# Changing an antibody Fv against a response regulator

The target is a response regulator with a CheY-like receiver domain and a winged-helix DNA-binding domain.

Target sequence, possibly a single domain: MATILIIDDSPTDVRVFTTLLERAGHQVVAVSSAEEGIERVRTDMPNLVIMDVIMPGMNGFQATRTLTRDPKTQNVPIVMITTKSMETDRVWGLRQGARAFITKPVNEKELLACINELLPSEK

Starting Fv, numbered sequentially along each chain: VH: EVQLQESGPGLVKPGGSLSLSCAASGFTISKYHMSWVRQTPERGLEWVAYILRYFNLKYAPSTVKGRFTVSRDNAKNTLYLQMNSLTSEDTAVYYCAANTNGGRDALDYWGQGTLVTVSS VL: DIQMTQSPASLSASVGDRVTITCRASENIGDYLAWYQQKPGKSPKLLVYNADELYEGVPSRFSGSGSGTDFSLTISSLQPEDFATYYCQHSYGAIDTFGSGTKLEIK

Computed backbone of the complex, before any changes:
């Protein structure tokens, strides 16, 4: 069980990911902007962040860079999930410090396996 | 203290191959983005390849893609550049460089550079 | 690919002068820009990252500014040790591109 923050401005995607992750036994919090998401990570220190790339204002690449450059938040694993599918997009997301980059539409088993690999082991 | 030390200079005939090495001390290279950058008077600085931290994900520009391969040996804390099918246009000083501040995407540590000469 | 246009190509100035070097990107690169100094026979040194953040140990007479497509490096009072070539570099996307350089000569 872990606390997962979703940063995604799409209510449909948030609903899909929330349903999937709650069925897997995780607590889910969602925010609709990168700016709010950054403040929420700083305050709540979730176990993992799911980050959408395409958002109004600050995009997911910029938000990931902000979190990974900050010593307080740099160890929170970030999984980018996005419609961007070019190899160069994946490379750039990983350069910003993301621990994984997944193209939508998401395979549910693949997402859960990725998250489980990045979450801390049992206490 | 972070230090990067490239292998000594090389002279290679056109069509030949050469492997460069860069020994790192003061940090663990697998934790950082590592790059090769080359320089000539007429072209200036040119990025040649990089390898991402924690991953074996590698990227190189079209000018050298398929001919040059970056790799690292974490046990030896050493970065490599394998250069194949060399031409005179590959004559340059080659630098090993590191980005030691995660998402900053700037090269804050550089080796001294090593001259590679491709000549008949 | 994003091109970097650096100007001027060369510049002569006197000790004490204020010097400004410019770099223009062909696309909006946000603040993903760095400045390097290279003295003859030496490797490059990082001066500025994130367009306007001064790297540790760099003298305060150096400053970077700009965002988007237009960037500049300013030396507020030129010193004899500032004779060098200066390069900008973007790190936007998967590709790193350097400017062509500006050679600064001290009169």
């Amino acid at each position: 069980m872990a606390t997962i923050l979703i940063i995604d401005d799409s209510p449909t995607d948030v609903r899909v990911f929330t349903t999937l992750l709650e069925r897997a036994g995780h607590q889910v919090v969602a925010v609709s902007s990168a700016e709010e998401g950054i403040e929420r990570v700083r305050t709540d220190m979730p176990n993992l962040v799911i980050m959408d790339v395409i958002m109004p204002g600050m995009n997911g690449f910029q938000a990931t860079r902000t979190l990974t450059r900050d010593p307080k938040t740099q160890n929170v694993p970030i999984v980018m999930i996005t419609t961007k599918s070019m190899e160069t997009d994946r490379v750039w997301g990983l350069r910003q410090g993301a621990r994984a980059f997944i193209t939508k539409p998401v395979n549910e088993k693949e997402l859960l396996a990725c998250i489980n690999e990045l979450l801390p082991s049992e206490k | 203290e972070v230090q990067l030390q490239e292998s000594g200079p090389g002279l290679v005939k056109p069509g030949g191959s050469l492997s460069l090495s860069c020994a790192a001390s003061g940090f663990t290279i697998s934790k950082y983005h590592m790059s090769w950058v080359r320089q000539t008077p007429e072209r200036g600085l040119e990025w040649v390849a990089y390898i991402l931290r924690y991953f074996n994900l590698k990227y190189a520009p079209s000018t050298v893609k398929g001919r040059f391969t970056v790799s690292r040996d974490n046990a030896k804390n050493t970065l490599y550049l394998q250069m194949n099918s060399l031409t005179s246009e590959d004559t340059a000083v080659y630098y090993c460089a590191a980005n030691t501040n995660g998402g900053r995407d700037a090269l804050d540590y550089w080796g001294q550079g090593t001259l590679v000469t491709v000549s008949s | 690919d994003i091109q970097m246009t650096q100007s001027p190509a060369s510049l002569s100035a006197s000790v004490g002068d204020r010097v400004t070097i410019t770099c223009r990107a062909s696309e909006n690169i946000g603040d993903y820009l760095a400045w390097y100094q290279q003295k003859p026979g030496k490797s490059p040194k990082l001066l500025v990252y994130n367009a306007d953040e001064l790297y540790e140990g760099v003298p305060s007479r150096f400053s970077g500014s700009g965002s988007g497509t237009d960037f500049s490096l300013t030396i507020s009072s030129l010193q004899p040790e500032d004779f060098a070539t200066y390069y900008c570099q973007h790190s936007y996307g998967a590709i790193d591109t350097f400017g062509s350089g500006t050679k600064l000569e001290i009169k």

All structures and binding effects described here are inferred by computation, not observed in experiments.

## Step 1: heavy Y50T + light Y32R + light N50M

With heavy Y50T + light Y32R + light N50M, predicted binding comes out weaker than for the parent sequence, here the starting Fv.

In the parent, heavy Tyr50 rests against target Val91 and Arg95, light Tyr32 against target Arg65, Trp92 and Gln96, and light Asn50 hydrogen-bonds to target Arg65. The variant cannot be placed reliably, so losing these contacts is only a plausible explanation. The parent stays.

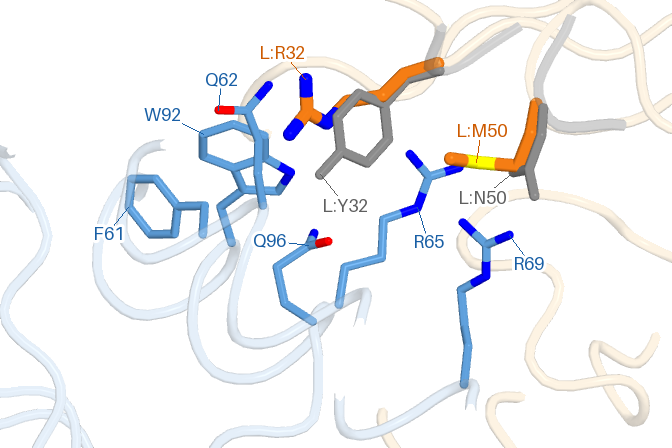
Light Y32R + N50M overlaid on the parent's pose near target Arg65, Trp92 and Gln96, with old side chains gray, new ones orange and target residues blue. Throughout, dashed lines are the polar contacts of just the one model drawn; the text goes by what most predictions agree on, which may be fewer bonds.

## Step 2: heavy N99E + light G93R

Through heavy N99E + light G93R, predicted affinity rises sharply.

In CDR-L3, light Gly93's backbone hydrogen bond to target Arg95 gives way to Arg93 packing against target Trp92, despite the like charge of target Lys84 nearby. Heavy His33 gains contact with target Arg95, and light Ala94 with target Trp92. Heavy position 99 makes no lasting contact before or after. The added packing may explain the gain, though neither change is isolated. Both carry forward.

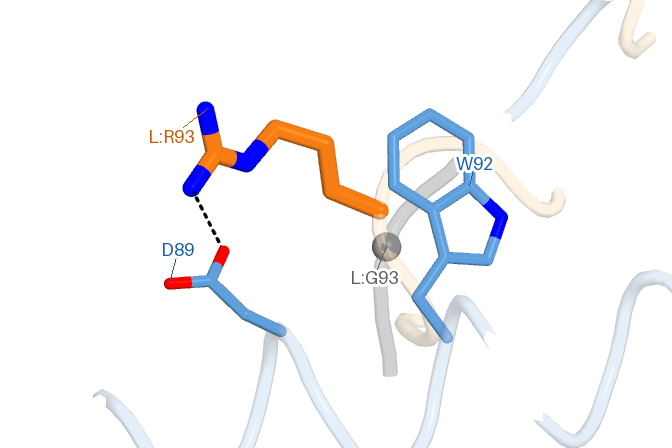
Light G93R with target Asp89 and Trp92.

## Step 3: heavy F55E + light Y92L + light A94M

After heavy F55E + light Y92L + light A94M, the binder shows a large computed loss in affinity.

Heavy position 55 trades packing against target Leu94 for a salt bridge to target Arg90. Light Leu92 still meets target Trp92, while light position 94 exchanges that residue for target Thr88. The new ion pair may not repay the lost aromatic surface. All three changes are dropped.

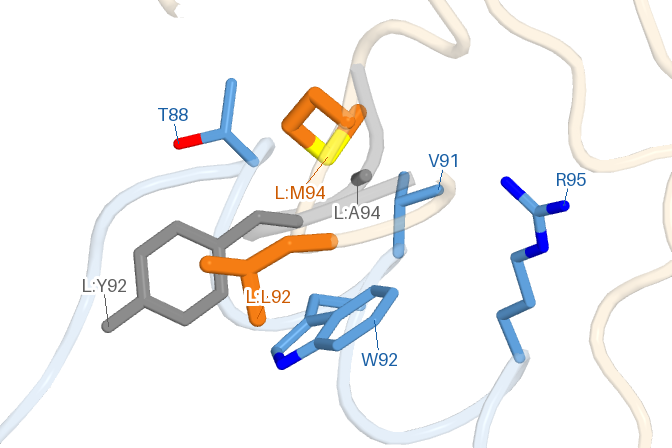
Light A94M + Y92L with target Thr88, Val91 and Trp92.

## Step 4: heavy H33W + heavy L52I + light Y32R

In the heavy H33W + heavy L52I + light Y32R variant, modelled binding is much weaker than in the parent sequence, which is retained.

Heavy His33 and Leu52 both lie against target Arg95 in the parent. No dependable pose emerges for the variant, but tryptophan could crowd that spot, and light Arg32 could repel target Arg65.

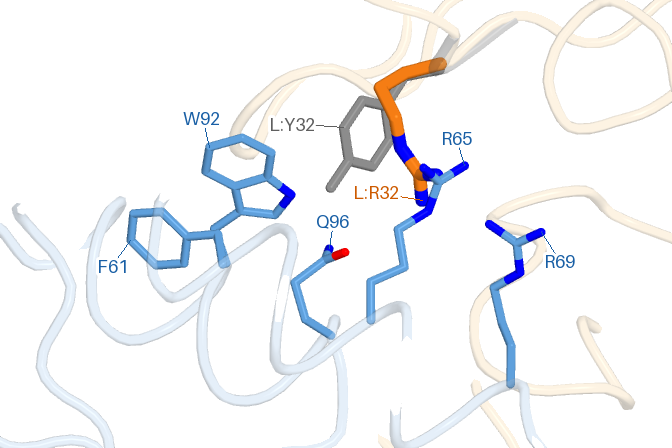
Light Y32R overlaid on the parent's pose, with target Arg65, Trp92 and Gln96.

## Step 5: light I95W

With light I95W, predicted binding comes out weaker than for the parent sequence.

Light Ile95 only grazes target Arg95, whereas tryptophan makes a backbone hydrogen bond to it. However, heavy Asp105 loses its salt bridge to that arginine, and light Ala94 loses target Trp92. The bulky ring seems to unsettle its neighbours, so isoleucine stays.

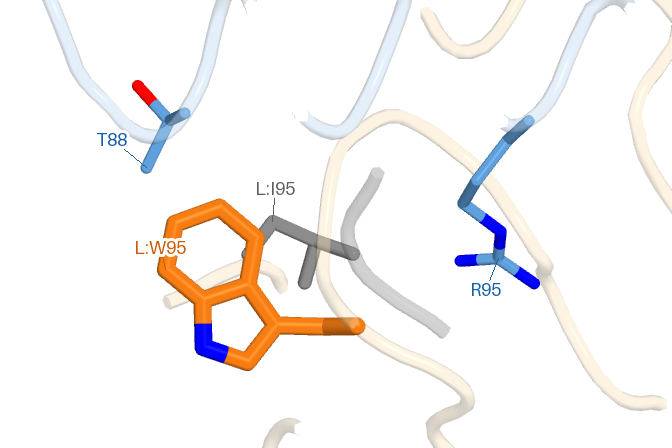
Light I95W with target Thr88 and Arg95.

## Step 6: heavy G103F + light Y32S + light Y92D

Through heavy G103F + light Y32S + light Y92D, computed affinity falls steeply.

Heavy Gly103 skims target Arg65, Thr68 and Arg69 in the parent, and both light tyrosines lean on target Trp92. Removing their rings probably costs packing, although the variant's placement is too uncertain to confirm this. Nothing carries forward.

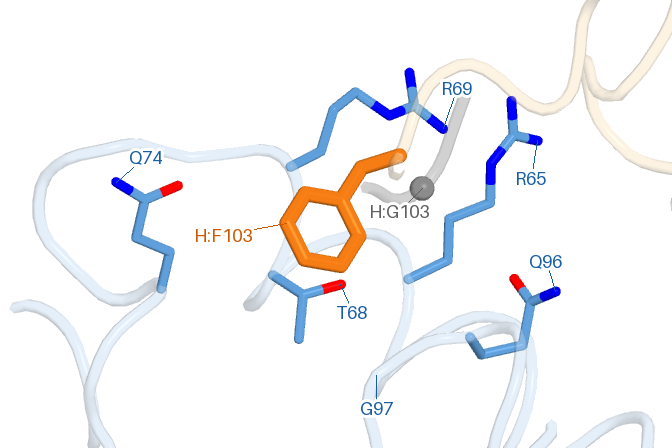
Heavy G103F with target Arg65, Thr68 and Arg69.

## Step 7: light Y32S

After light Y32S alone, the binder shows a large predicted loss in affinity.

This CDR-L1 tyrosine packs against target Arg65, Trp92 and Gln96 and hydrogen-bonds to the glutamine. Serine scarcely reaches the first two, and heavy Tyr59 also loses target Thr88. A hydroxyl on so short a side chain apparently cannot replace tyrosine, which stays.

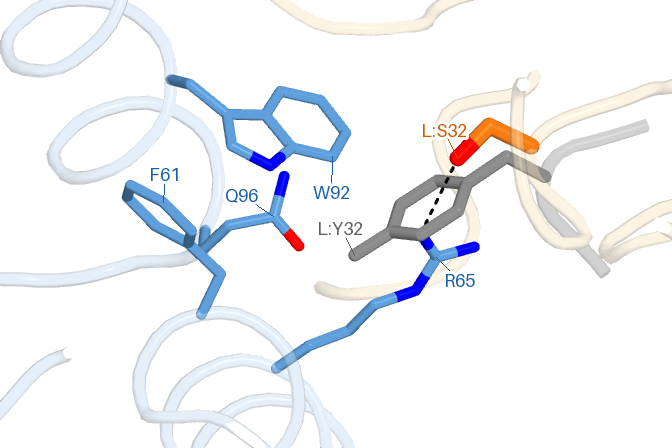
Light Y32S with target Arg65, Trp92 and Gln96.

## Step 8: heavy D105K

In the heavy D105K variant, modelled binding is far weaker than in the parent sequence.

Heavy Asp105, in CDR-H3, forms salt bridges with target Arg65 and Arg95. Lysine packs against target Arg95 and Gln96 and hydrogen-bonds to the arginine's backbone, but brings like charges together. The charge reversal likely outweighs these new contacts. Aspartate is kept.

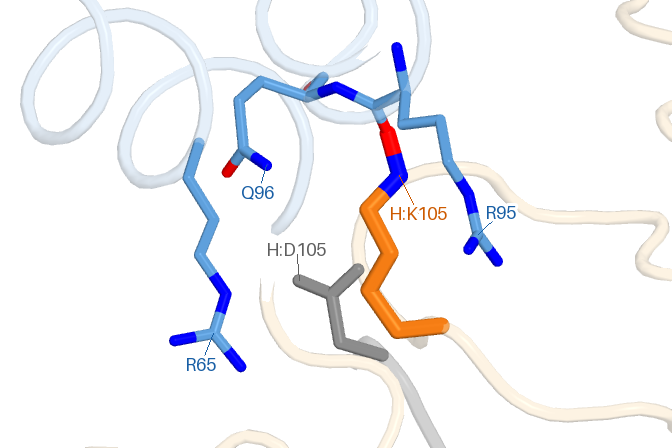
Heavy D105K with target Arg65, Arg95 and Gln96.

## Step 9: heavy Y50H + R53S + Y59F

With heavy Y50H + R53S + Y59F, computed binding comes out much weaker than for the parent sequence.

Heavy His50 keeps the hydrogen bond to target Arg95 but lacks tyrosine's packing there and on target Val91. Heavy Ser53 gives up only marginal contacts, and heavy Phe59 preserves tyrosine's. Elsewhere, heavy Asp105 loses its bridge to target Arg65. Heavy position 50 is a plausible cause, though untested alone. The set is discarded.

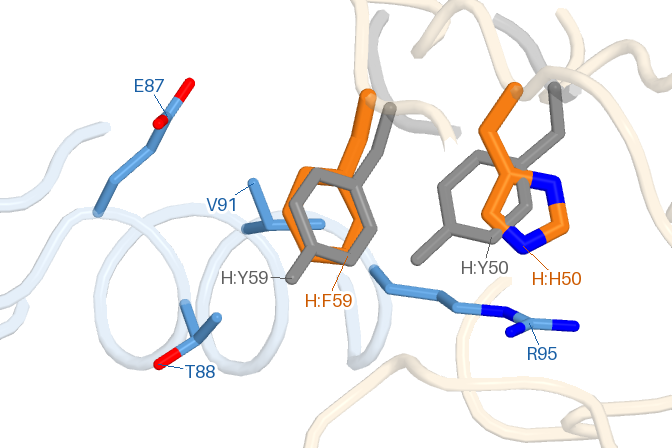
Heavy Y59F + Y50H with target Thr88, Val91 and Arg95.

## Step 10: heavy Y54R

Through heavy Y54R, predicted affinity rises.

Both side chains at this CDR-H2 position lie against target Arg99, and arginine adds a like charge. Heavy Leu57 gains packing against target Leu94, while heavy His33 loses its packing against target Arg95. Arginines can stack, but these contacts do not clearly explain the gain. The change joins the parent sequence.

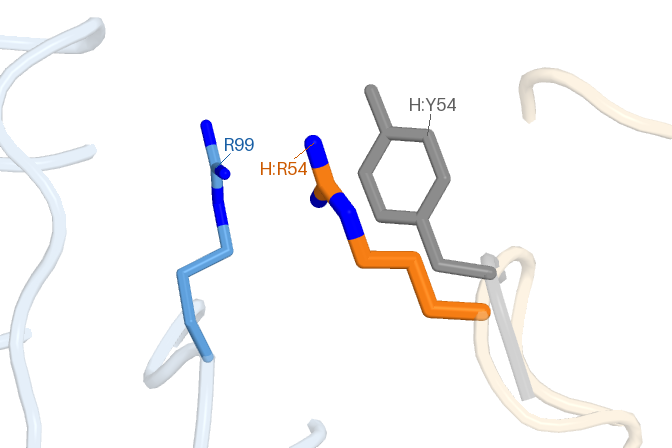
Heavy Y54R with target Arg99.

## Step 11: heavy F55G + heavy D105T + light R93G

After heavy F55G + heavy D105T + light R93G, the binder is expected to lose much of its affinity.

Heavy Gly55 no longer reaches target Leu94 or Arg99, and heavy Thr105 forfeits the salt bridges to target Arg65 and Arg95. Light Gly93 recovers its backbone hydrogen bond but gives up target Trp92. Any of these losses could contribute, and the parent stands.

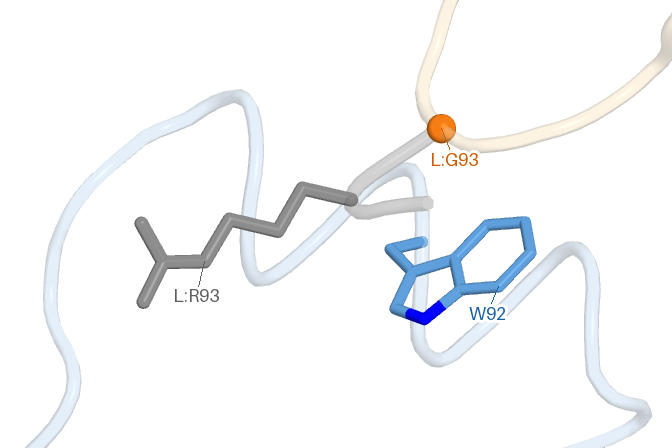
Light R93G with target Trp92.

## Step 12: light D31W

In the light D31W variant, predicted binding is far weaker than in the parent sequence.

Light Asp31 forms a salt bridge with target Arg65, which a large neutral ring cannot do. Without a trustworthy pose, lost charge and added bulk remain equally possible causes. Aspartate stays.

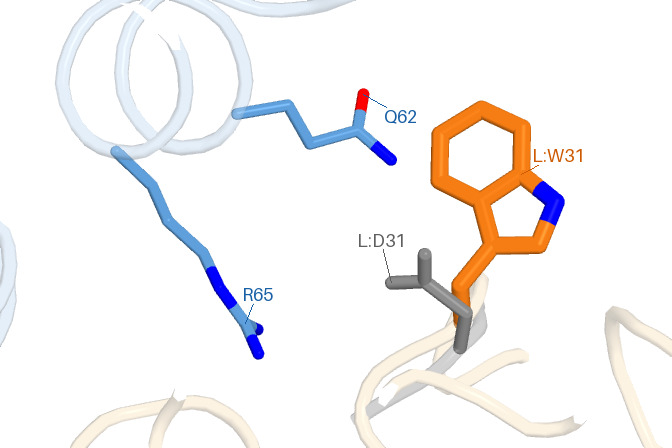
Light D31W with target Gln62 and Arg65.

## Step 13: heavy L57T + Y59F + G102L

With heavy L57T + Y59F + G102L, modelled binding comes out stronger than for the parent sequence.

Heavy Thr57 still meets target Val91 and Leu94, and heavy Phe59 still meets target Thr88 and Val91. Where heavy Gly102 only brushes target Arg69, leucine settles against target Thr68. Heavy His33 also regains packing against target Arg95. The extra contact may help, but credit belongs to the set, which carries forward.

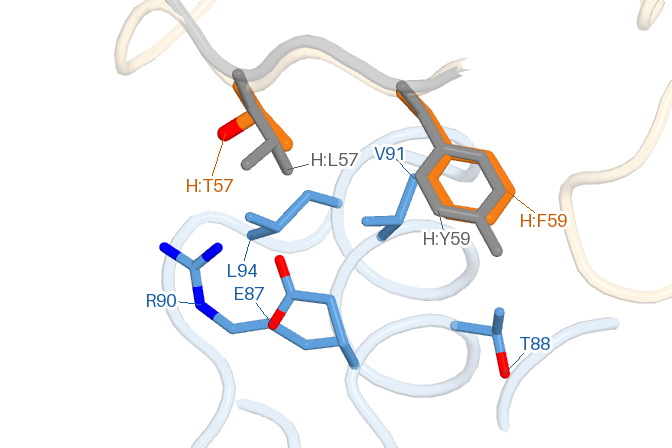
Heavy L57T + Y59F with target Thr88, Val91 and Leu94.

## Step 14: heavy F55M + light Y32F + light R93L

Through heavy F55M + light Y32F + light R93L, computed affinity falls.

Heavy Met55 keeps target Leu94 but loses target Arg99. Light Phe32 retains the ring's packing without the hydrogen bond to target Gln96, and light Leu93 still touches target Trp92. Among other shifts, heavy Asp105 loses its bridge to target Arg65. These losses may add up, and the parent is kept.

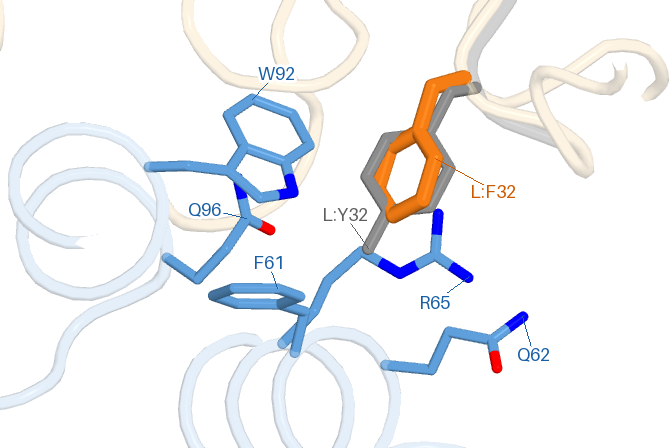
Light Y32F with target Arg65, Trp92 and Gln96.

## The resulting design

The best design carries heavy Y54R + L57T + Y59F + N99E + G102L and light G93R, and is predicted to bind far more strongly than the starting Fv.

Final sequence: VH: EVQLQESGPGLVKPGGSLSLSCAASGFTISKYHMSWVRQTPERGLEWVAYILRRFNTKFAPSTVKGRFTVSRDNAKNTLYLQMNSLTSEDTAVYYCAAETNLGRDALDYWGQGTLVTVSS VL: DIQMTQSPASLSASVGDRVTITCRASENIGDYLAWYQQKPGKSPKLLVYNADELYEGVPSRFSGSGSGTDFSLTISSLQPEDFATYYCQHSYRAIDTFGSGTKLEIK

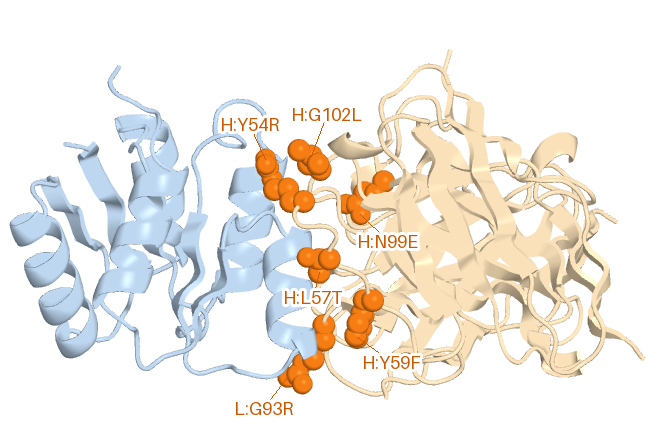
The final complex, with the target pale blue, the binder pale orange and side chains that differ from the start as orange spheres.

## What this target wants from a binder

The predictions favor acidic side chains facing the target's helical arginines. Heavy Asp105 and light Asp31 pair with target Arg65, and replacing either alone is very costly. Heavy Asp105 and the untested light Asp96 pair with target Arg95.

They also favor broad packing around target Trp92, most clearly from light Tyr32, supported by light Tyr92, Arg93 and Ala94. Aromatic or nonpolar side chains at heavy positions 50, 52, 55 and 59 cover target Thr88, Val91, Leu94 and Arg95, while heavy Leu102 reaches target Thr68, though the evidence here comes from combined changes. Arginine is preferred to tyrosine at heavy position 54.

The predictions argue against shrinking light Tyr32, reversing the charge of heavy Asp105, or placing tryptophan at light position 31 or 95.